# A nanobody interface with an Enterococcus DUF2969 family protein

Target, a DUF2969 family protein: MAKKNKDIQVQIQDAQKQVNGKTIEVIQLVIGKKIIGELIPDGKNFQIFVDGNSLGAAKSLDDGIEAVIRNWNLHD

Starting nanobody: EVQLLESGGGEVQPGGSLRLSCAASGFTVSTSMMSWYRQAPGKQREWVSTIFGDSYTDYAESVKGRFTISRDNAKNTLYLQMSSLRAEDTAVYYCAKPLSITISGGHWHRSEEYWGQGTLVTVKP

In silico complex, binder last:
């Protein structure tokens, strides 16, 4: 089967993390069992993390998702 | 199991206001990313607003300044306060909890979601 370009399902998980005794809310993007990126709300922006490394901020949720997916495409 | 039940729709005059409710069960609204969508007759479904966490809200340009998304965590209920309503706001309104996106050919789109049954908002001409 020539299925090199199969659709890939990314789960959106709503998660909570403890940071300095505070609970923060995180959106995790997951393929299979791997978290491929995390988005943390920061005012009207989202901070973008992959493997614990900051990729900067996104102006919207959709821009954050785009950045995570773009990073995943370039490195996986 | 997850259920979403919208209510609060009805007929309203131009410039009027309505508050839509979305009662949720099977998950916790306060820790979930949730959205409102709408679909006018013969049109594609349109994103309206999203809420997540304590401070993140976002709105479609067509409704900014007129609609407010909120929630009541004690009632596990999502709200959409609509003001300054116009004829083009006539639609069935749905609340949704997104579950996944699909990457296809280097692009992505939202794919799996829970949806309510919808509540009709009609703004009289």
């Amino acid at each position: 089967m020539a299925k090199k370009n199969k659709d890939i399902q990314v789960q959106i998980q709503d998660a909570q993390k403890q940071v300095n005794g505070k609970t923060i809310e995180v959106i995790q993007l997951v393929i299979g069992k791997k978290i491929i990126g995390e988005l943390i709300p920061d005012g009207k922006n989202f901070q973008i993390f992959v493997d614990g490394n900051s990729l900067g901020a996104a102006k919207s949720l959709d821009d954050g998702i785009e950045a995570v997916i773009r990073n995943w495409n370039l490195h996986d | 199991e997850v259920q979403l039940l919208e209510s609060g729709g009805g007929e309203v005059q131009p410039g009027g206001s309505l508050r839509l409710s979305c009662a949720a069960s099977g998950f916790t609204v306060s820790t979930s990313m949730m959205s409102w969508y709408r679909q006018a007759p013969g049109k594609q479904r349109e994103w309206v607003s999203t809420i997540f966490g304590d401070s993140y809200t976002d709105y479609a340009e067509s409704v900014k300044g007129r609609f407010t998304i909120s929630r009541d965590n004690a009632k596990n209920t999502l709200y959409l306060q609509m003001s300054s309503l116009r004829a083009e706001d006539t639609a069935v309104y749905y609340c949704a909890k997104p579950l996944s996106i699909t990457i296809s050919g280097g692009h992505w789109h939202r794919s799996e979601e829970y949806w309510g049954q919808g509540t009709l908002v009609t703004v009289k001409p």

The site combines target strands with a helical surface running from L61 to N73. The binder's CDR3 pairs its backbone with the target strand at I8, V10 and I12, while its side chains reach the helix. CDR2 covers a patch around target I27, P41 and F46, and CDR1 meets target D14. Residues are numbered sequentially along each chain, without an antibody numbering scheme.

All structures here are computed, so every effect on binding is a prediction rather than a measurement. Each variant is compared with the parent sequence, the best design up to that point.

## The CDR2 patch and other binder loops

The first variant combines Y56N with P98W. Binder Y56 rests against target K44 and F46, while binder P98 grazes target I12. The complex is predicted to be far looser than with the parent sequence, which is retained. No reliable binding arrangement emerges. Lost aromatic packing and the bulk of tryptophan are both possible causes.

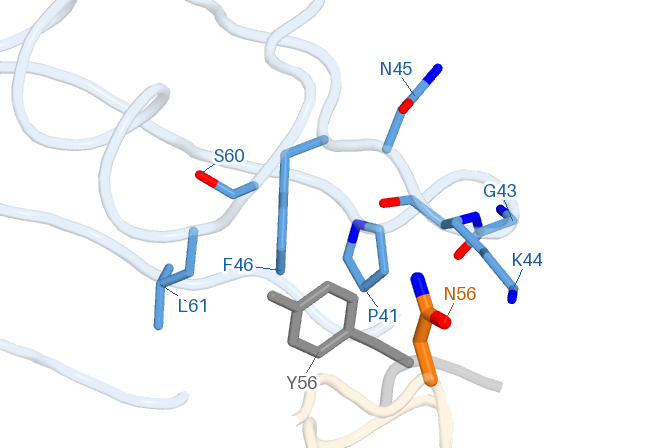
Y56N is overlaid on the parent pose, with the old side chain gray, the new one orange, and target residues including K44, N45 and F46 blue. In every panel, a dashed line is a polar contact in that particular model; the text goes by what most predictions agree on, which may be fewer bonds.

G53F and S55V enlarge small CDR2 residues that lightly touch target E25 and G43, respectively. Together they sharply weaken predicted affinity and are discarded. The binder cannot be placed with confidence, perhaps because this turn needs small residues or the backbone freedom of glycine.

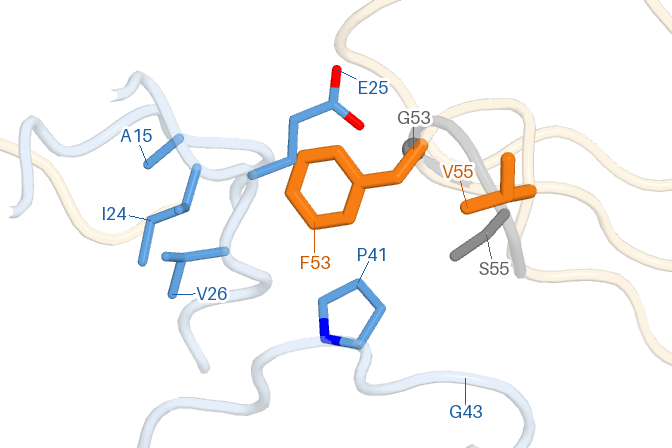
G53F and S55V are overlaid on the parent pose near target E25, P41 and G43.

M33Y comes with W108F. Binder M33 contacts target L61 and makes a backbone hydrogen bond to target D14. Binder W108 lies against target D62, I65 and I69 and hydrogen-bonds to target E66. Modeling suggests that affinity ends up far lower, and the pair is dropped. The pose is uncertain. Phenylalanine lacks tryptophan's hydrogen-bond donor, but the rigid tyrosine could equally be responsible.

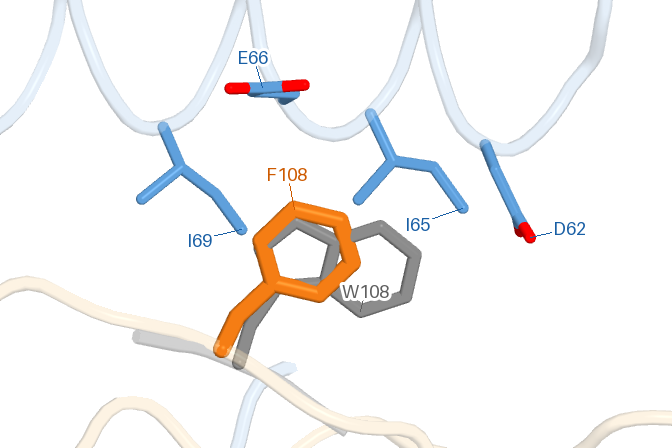
W108F is shown with target D62, I65, E66 and I69.

S32V accompanies F52Y. Binder S32 only brushes target D14, whereas binder F52 nestles among target D14, E25, V26, I27 and P41. This variant is predicted to bind far worse and is set aside. With no dependable pose, the cause remains open, although burying an added hydroxyl could be costly.

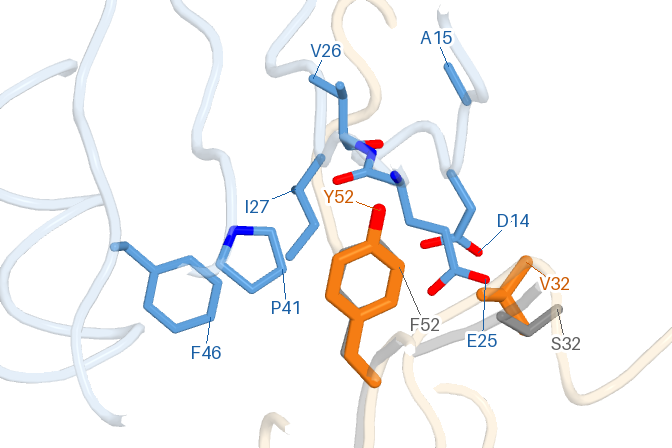
F52Y and S32V are overlaid on the parent pose near target D14, E25, I27 and P41.

## The CDR3 strand and its surroundings

P98L alone replaces the proline that just reaches target I12. Its predicted effect on binding is positive, and the variant becomes the parent sequence. Leucine now packs against that isoleucine, plausibly burying more nonpolar surface. Tryptophan here may have been too large, although its pairing with Y56N prevents a firm comparison.

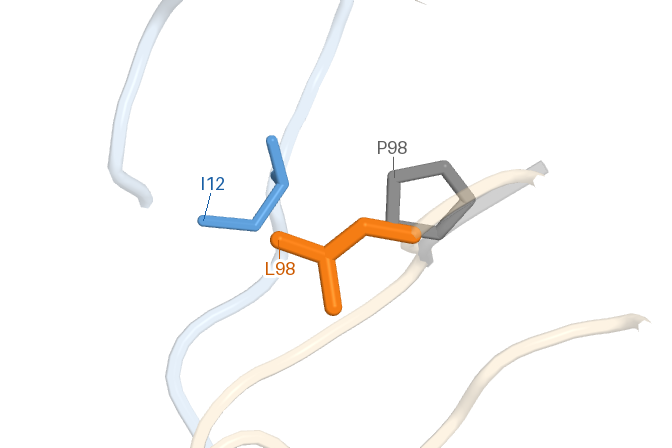
P98L is shown beside target I12.

S100G and I101L alter adjacent strand positions. Binder S100 hydrogen-bonds to target Q9, while binder I101 pairs with the backbone of target V10 and contacts target V10, I12 and I69. Were the binder to take on both, little change in binding would be expected, so the parent sequence stands. Glycine loses the side-chain hydrogen bond. Leucine keeps the backbone pairing and trades target I69 for I65, which may preserve comparable packing.

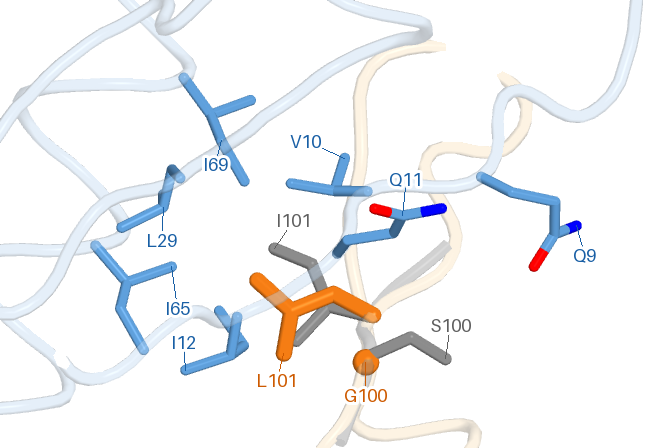
I101L and S100G are shown with target Q9, V10, I12, I65 and I69.

M33K is paired with D54F. Binder M33 now contacts target I27 as well as L61 and D14, and binder D54 sits near the like-charged target E25. The modeled complex is much looser, and neither substitution is kept. No trustworthy pose results. Placing lysine's charge beside nonpolar side chains may outweigh any relief from removing the aspartate.

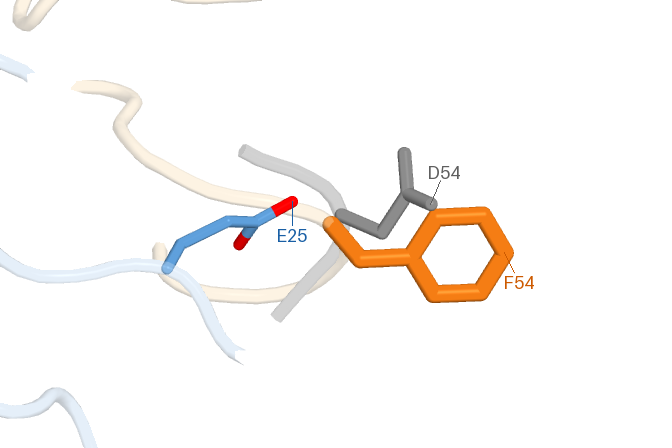
D54F is overlaid on the parent pose beside target E25.

G105Y and R110N change a glycine with no stable target contact and an arginine that forms a salt bridge with target D62. They leave predicted affinity about as it is and are not adopted. Neither new residue engages the target steadily, and packing on target I27 by binder M33 and on target I69 by binder I101 is lost. The salt bridge appears dispensable, at least in this combination.

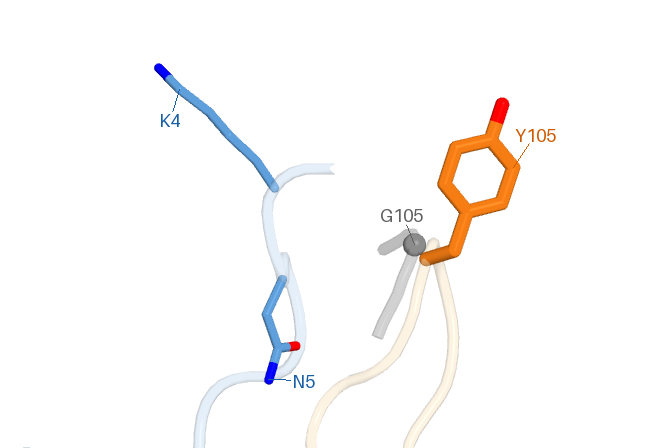
G105Y is shown near target K4 and N5.

S100H alone replaces the serine that hydrogen-bonds to target Q9. The model suggests that affinity falls far below that of the parent sequence, so serine stays. Histidine leans on target Q9 without the hydrogen bond. Binder F52 gains contacts with target I12 and Q13, while binder M33 loses target D14, I27 and L61. Such distant changes suggest that accommodating the ring shifts the whole binder.

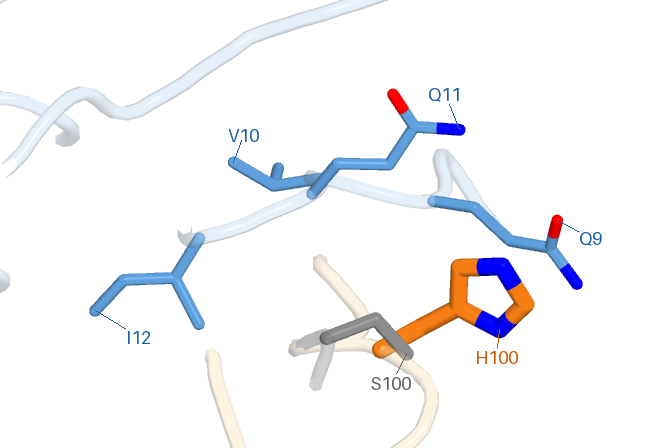
S100H is shown along target Q9, V10, Q11 and I12.

G105S and S111E affect CDR3 residues that lack persistent target contacts. The variant is expected to bind far worse and is discarded. The new serine skims target N5, and the glutamate finds no steady partner. Elsewhere, binder M33 loses its hydrogen bond to target D14, and binder D54 approaches that like-charged residue. The local contacts do not explain so large a loss.

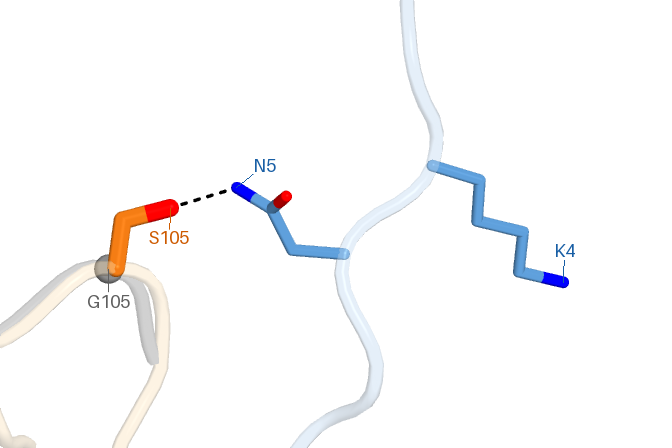
G105S is shown near target K4 and N5.

S100M and E113V replace the hydrogen-bond partner of target Q9 and a glutamate with no lasting target contact. The computed effect on binding is positive, and both enter the parent sequence. Methionine lies across target Q9 and Q11, while valine makes no steady contact. A flexible side chain may follow this strand more readily than histidine's ring does, but the gain cannot be assigned to either substitution alone.

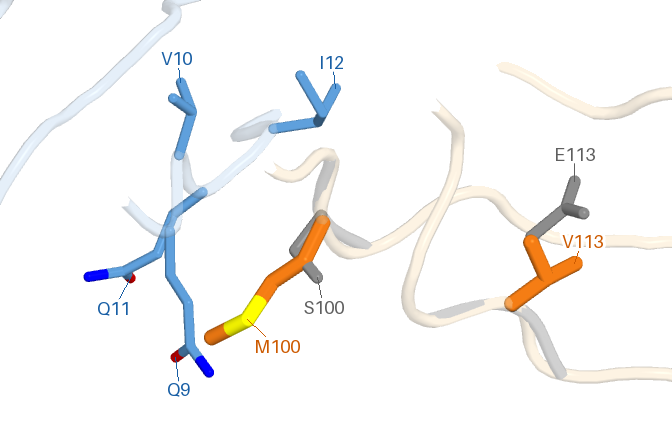
S100M and E113V are shown with target Q9, V10, Q11 and I12.

## The CDR1 edge and the CDR3 tip

S30N changes a CDR1 residue in glancing contact with target E25. The complex is predicted to be about as tight as before, and the parent sequence is unchanged. Asparagine makes the same marginal contact, probably too peripheral to matter.

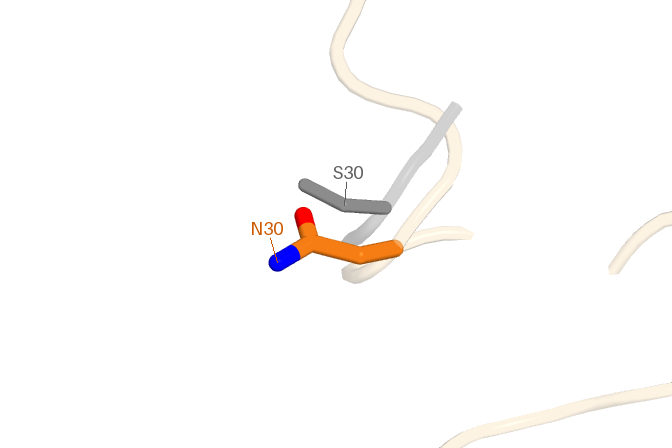
S30N is shown with no target residue near enough to draw.

I103G comes with G106H. Binder I103 pairs with the backbone of target I8 and packs against target I8, V10, I69 and W72, while binder G106 brushes target N73. The substitutions greatly weaken predicted affinity and are dropped. The new glycine retains the backbone bond but none of the packing, and histidine only grazes target E66. Binder S104 also loses its hydrogen bond to target D7. Stripping a side chain from a hydrophobic cluster is a likely cause, though G106H may contribute.

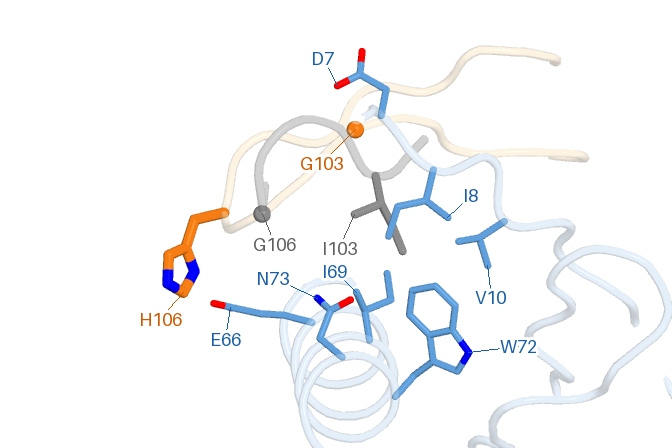
I103G and G106H are shown with target I8, V10, E66, I69, W72 and N73.

## The CDR2 surface and the central CDR3 strand

G53Q and G106K replace glycines lying at the margins of target E25 and N73, respectively. Modeling puts affinity lower than before, so both glycines remain. Glutamine hydrogen-bonds to target D14 and contacts target E25, I27 and P41, while lysine has no stable partner. However, binder M33 loses target D14 and I27, and binder F52 loses target E25. The new contacts seem to come at the expense of existing ones.

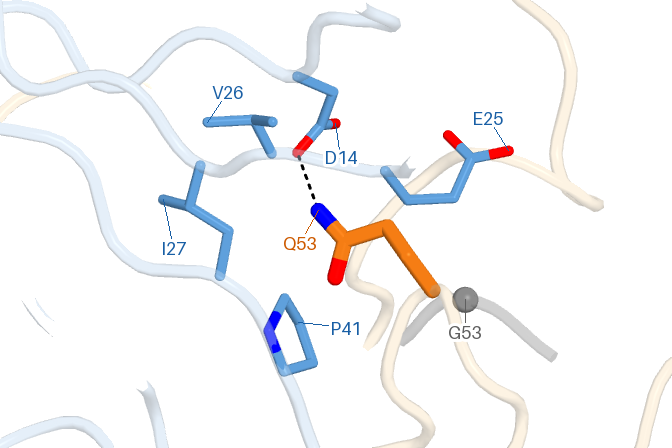
G53Q is shown among target D14, E25, I27 and P41.

I101F enlarges the side chain seated against target V10, I12 and I69. This variant is predicted to bind worse, and isoleucine is kept. Phenylalanine preserves those contacts and the backbone pairing, and also reaches target L29 and I65, but binder M100 loses its packing on target Q9. Since leucine was tolerated alongside S100G, the pocket may suit an aliphatic residue better than a bulky ring.

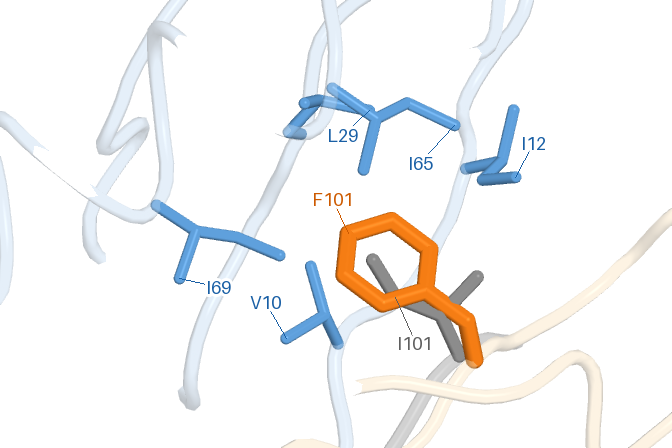
I101F is shown among target V10, I12, L29, I65 and I69.

G53Y is combined with S104D. Binder G53 scarcely contacts target E25, and binder S104 hydrogen-bonds to target D7. The predicted effect on binding is strongly negative, and neither is retained. Tyrosine rests on target E25, while the new aspartate sits against target D7. Exchanging a hydrogen bond for charge repulsion is probably costly, and losing the glycine may add to the penalty.

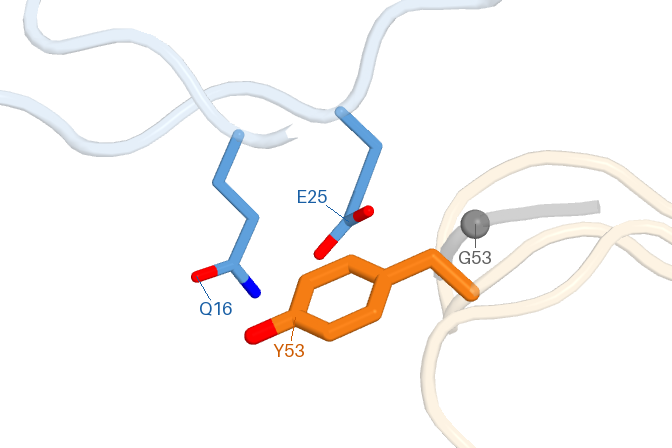
G53Y is shown beside target Q16 and E25.

D58E and L99I are both conservative. Binder D58 just reaches target K59 and S60, and binder L99 pairs with the backbone of target I12. Adopting both is expected to improve binding, and they join the parent sequence. Glutamate packs against target S60 and hydrogen-bonds to the backbone of target L61, while isoleucine preserves the strand pairing. Binder F52 and Y56 gain contacts with target F46 and N45, respectively. Glutamate's extra methylene plausibly lets it reach the start of the helix, although its contribution is not isolated from that of L99I.

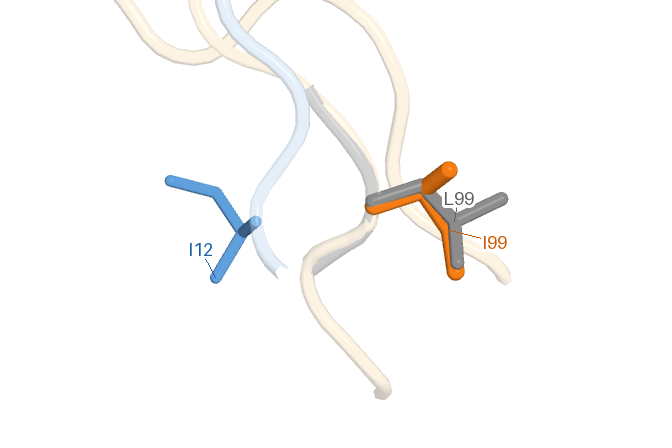
L99I is shown beside target I12.

S32N accompanies F52L. Binder S32 lightly touches target D14, and binder F52 now spans target D14, E25, V26, I27, P41 and F46. The complex is predicted to be far looser, so the parent sequence is retained. Asparagine settles against target D14, but leucine keeps only target I27 and P41. The smaller side chain probably underfills the patch, though S32N may share responsibility.

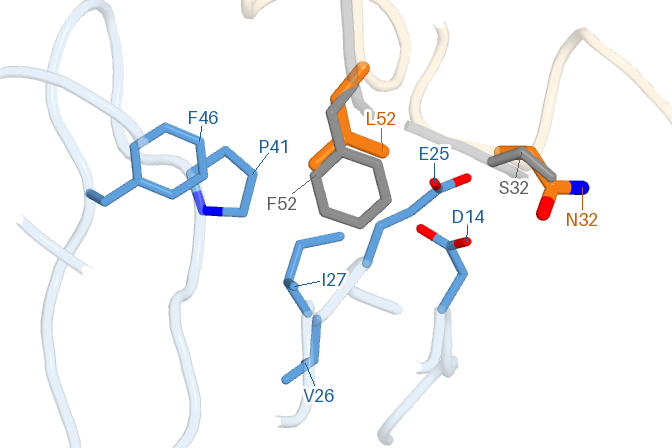
F52L and S32N are shown with target D14, E25, V26, I27, P41 and F46.

## The assembled interface

The best design carries D58E, P98L, L99I, S100M and E113V. It has a confidently modeled interface and is predicted to bind far better than the starting nanobody.

Final sequence: EVQLLESGGGEVQPGGSLRLSCAASGFTVSTSMMSWYRQAPGKQREWVSTIFGDSYTEYAESVKGRFTISRDNAKNTLYLQMSSLRAEDTAVYYCAKLIMITISGGHWHRSEVYWGQGTLVTVKP

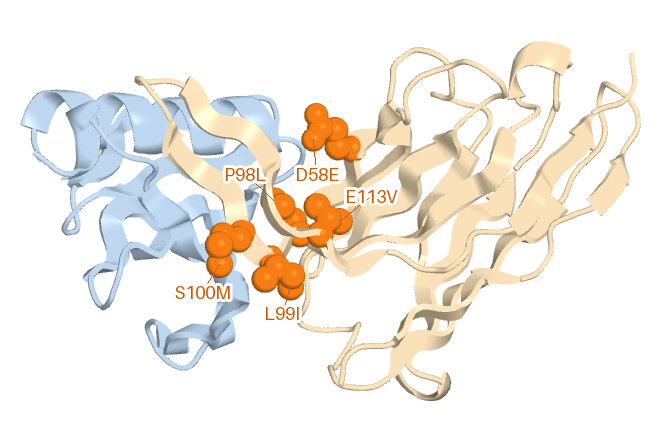
The final complex shows the target in pale blue and the binder in pale orange, with side chains that differ from the start as orange spheres.

## What the target wants from a binder

The predictions favor a CDR3 whose backbone at positions 99, 101 and 103 pairs with target I12, V10 and I8. Aliphatic side chains at binder positions 98, 101 and 103 cover the adjoining nonpolar surface, and a flexible methionine fits at 100. Binder W108 lies on the helix, S104 offers a neutral hydrogen-bond partner to target D7, and binder K97 forms a salt bridge with target D14. The salt bridge from binder R110 seems less important.

In the other loops, the favored binder has methionine at 33, phenylalanine at 52, glycine at 53, tyrosine at 56, and a glutamate at 58 that reaches the backbone of target L61. These preferences rest on paired substitutions and are correspondingly less certain.

Single substitutions argue most directly against histidine at binder position 100 and phenylalanine at 101. The paired predictions also discourage an acid beside target D7, a charge at binder position 33, added bulk at 53, and smaller side chains at 52 or 103.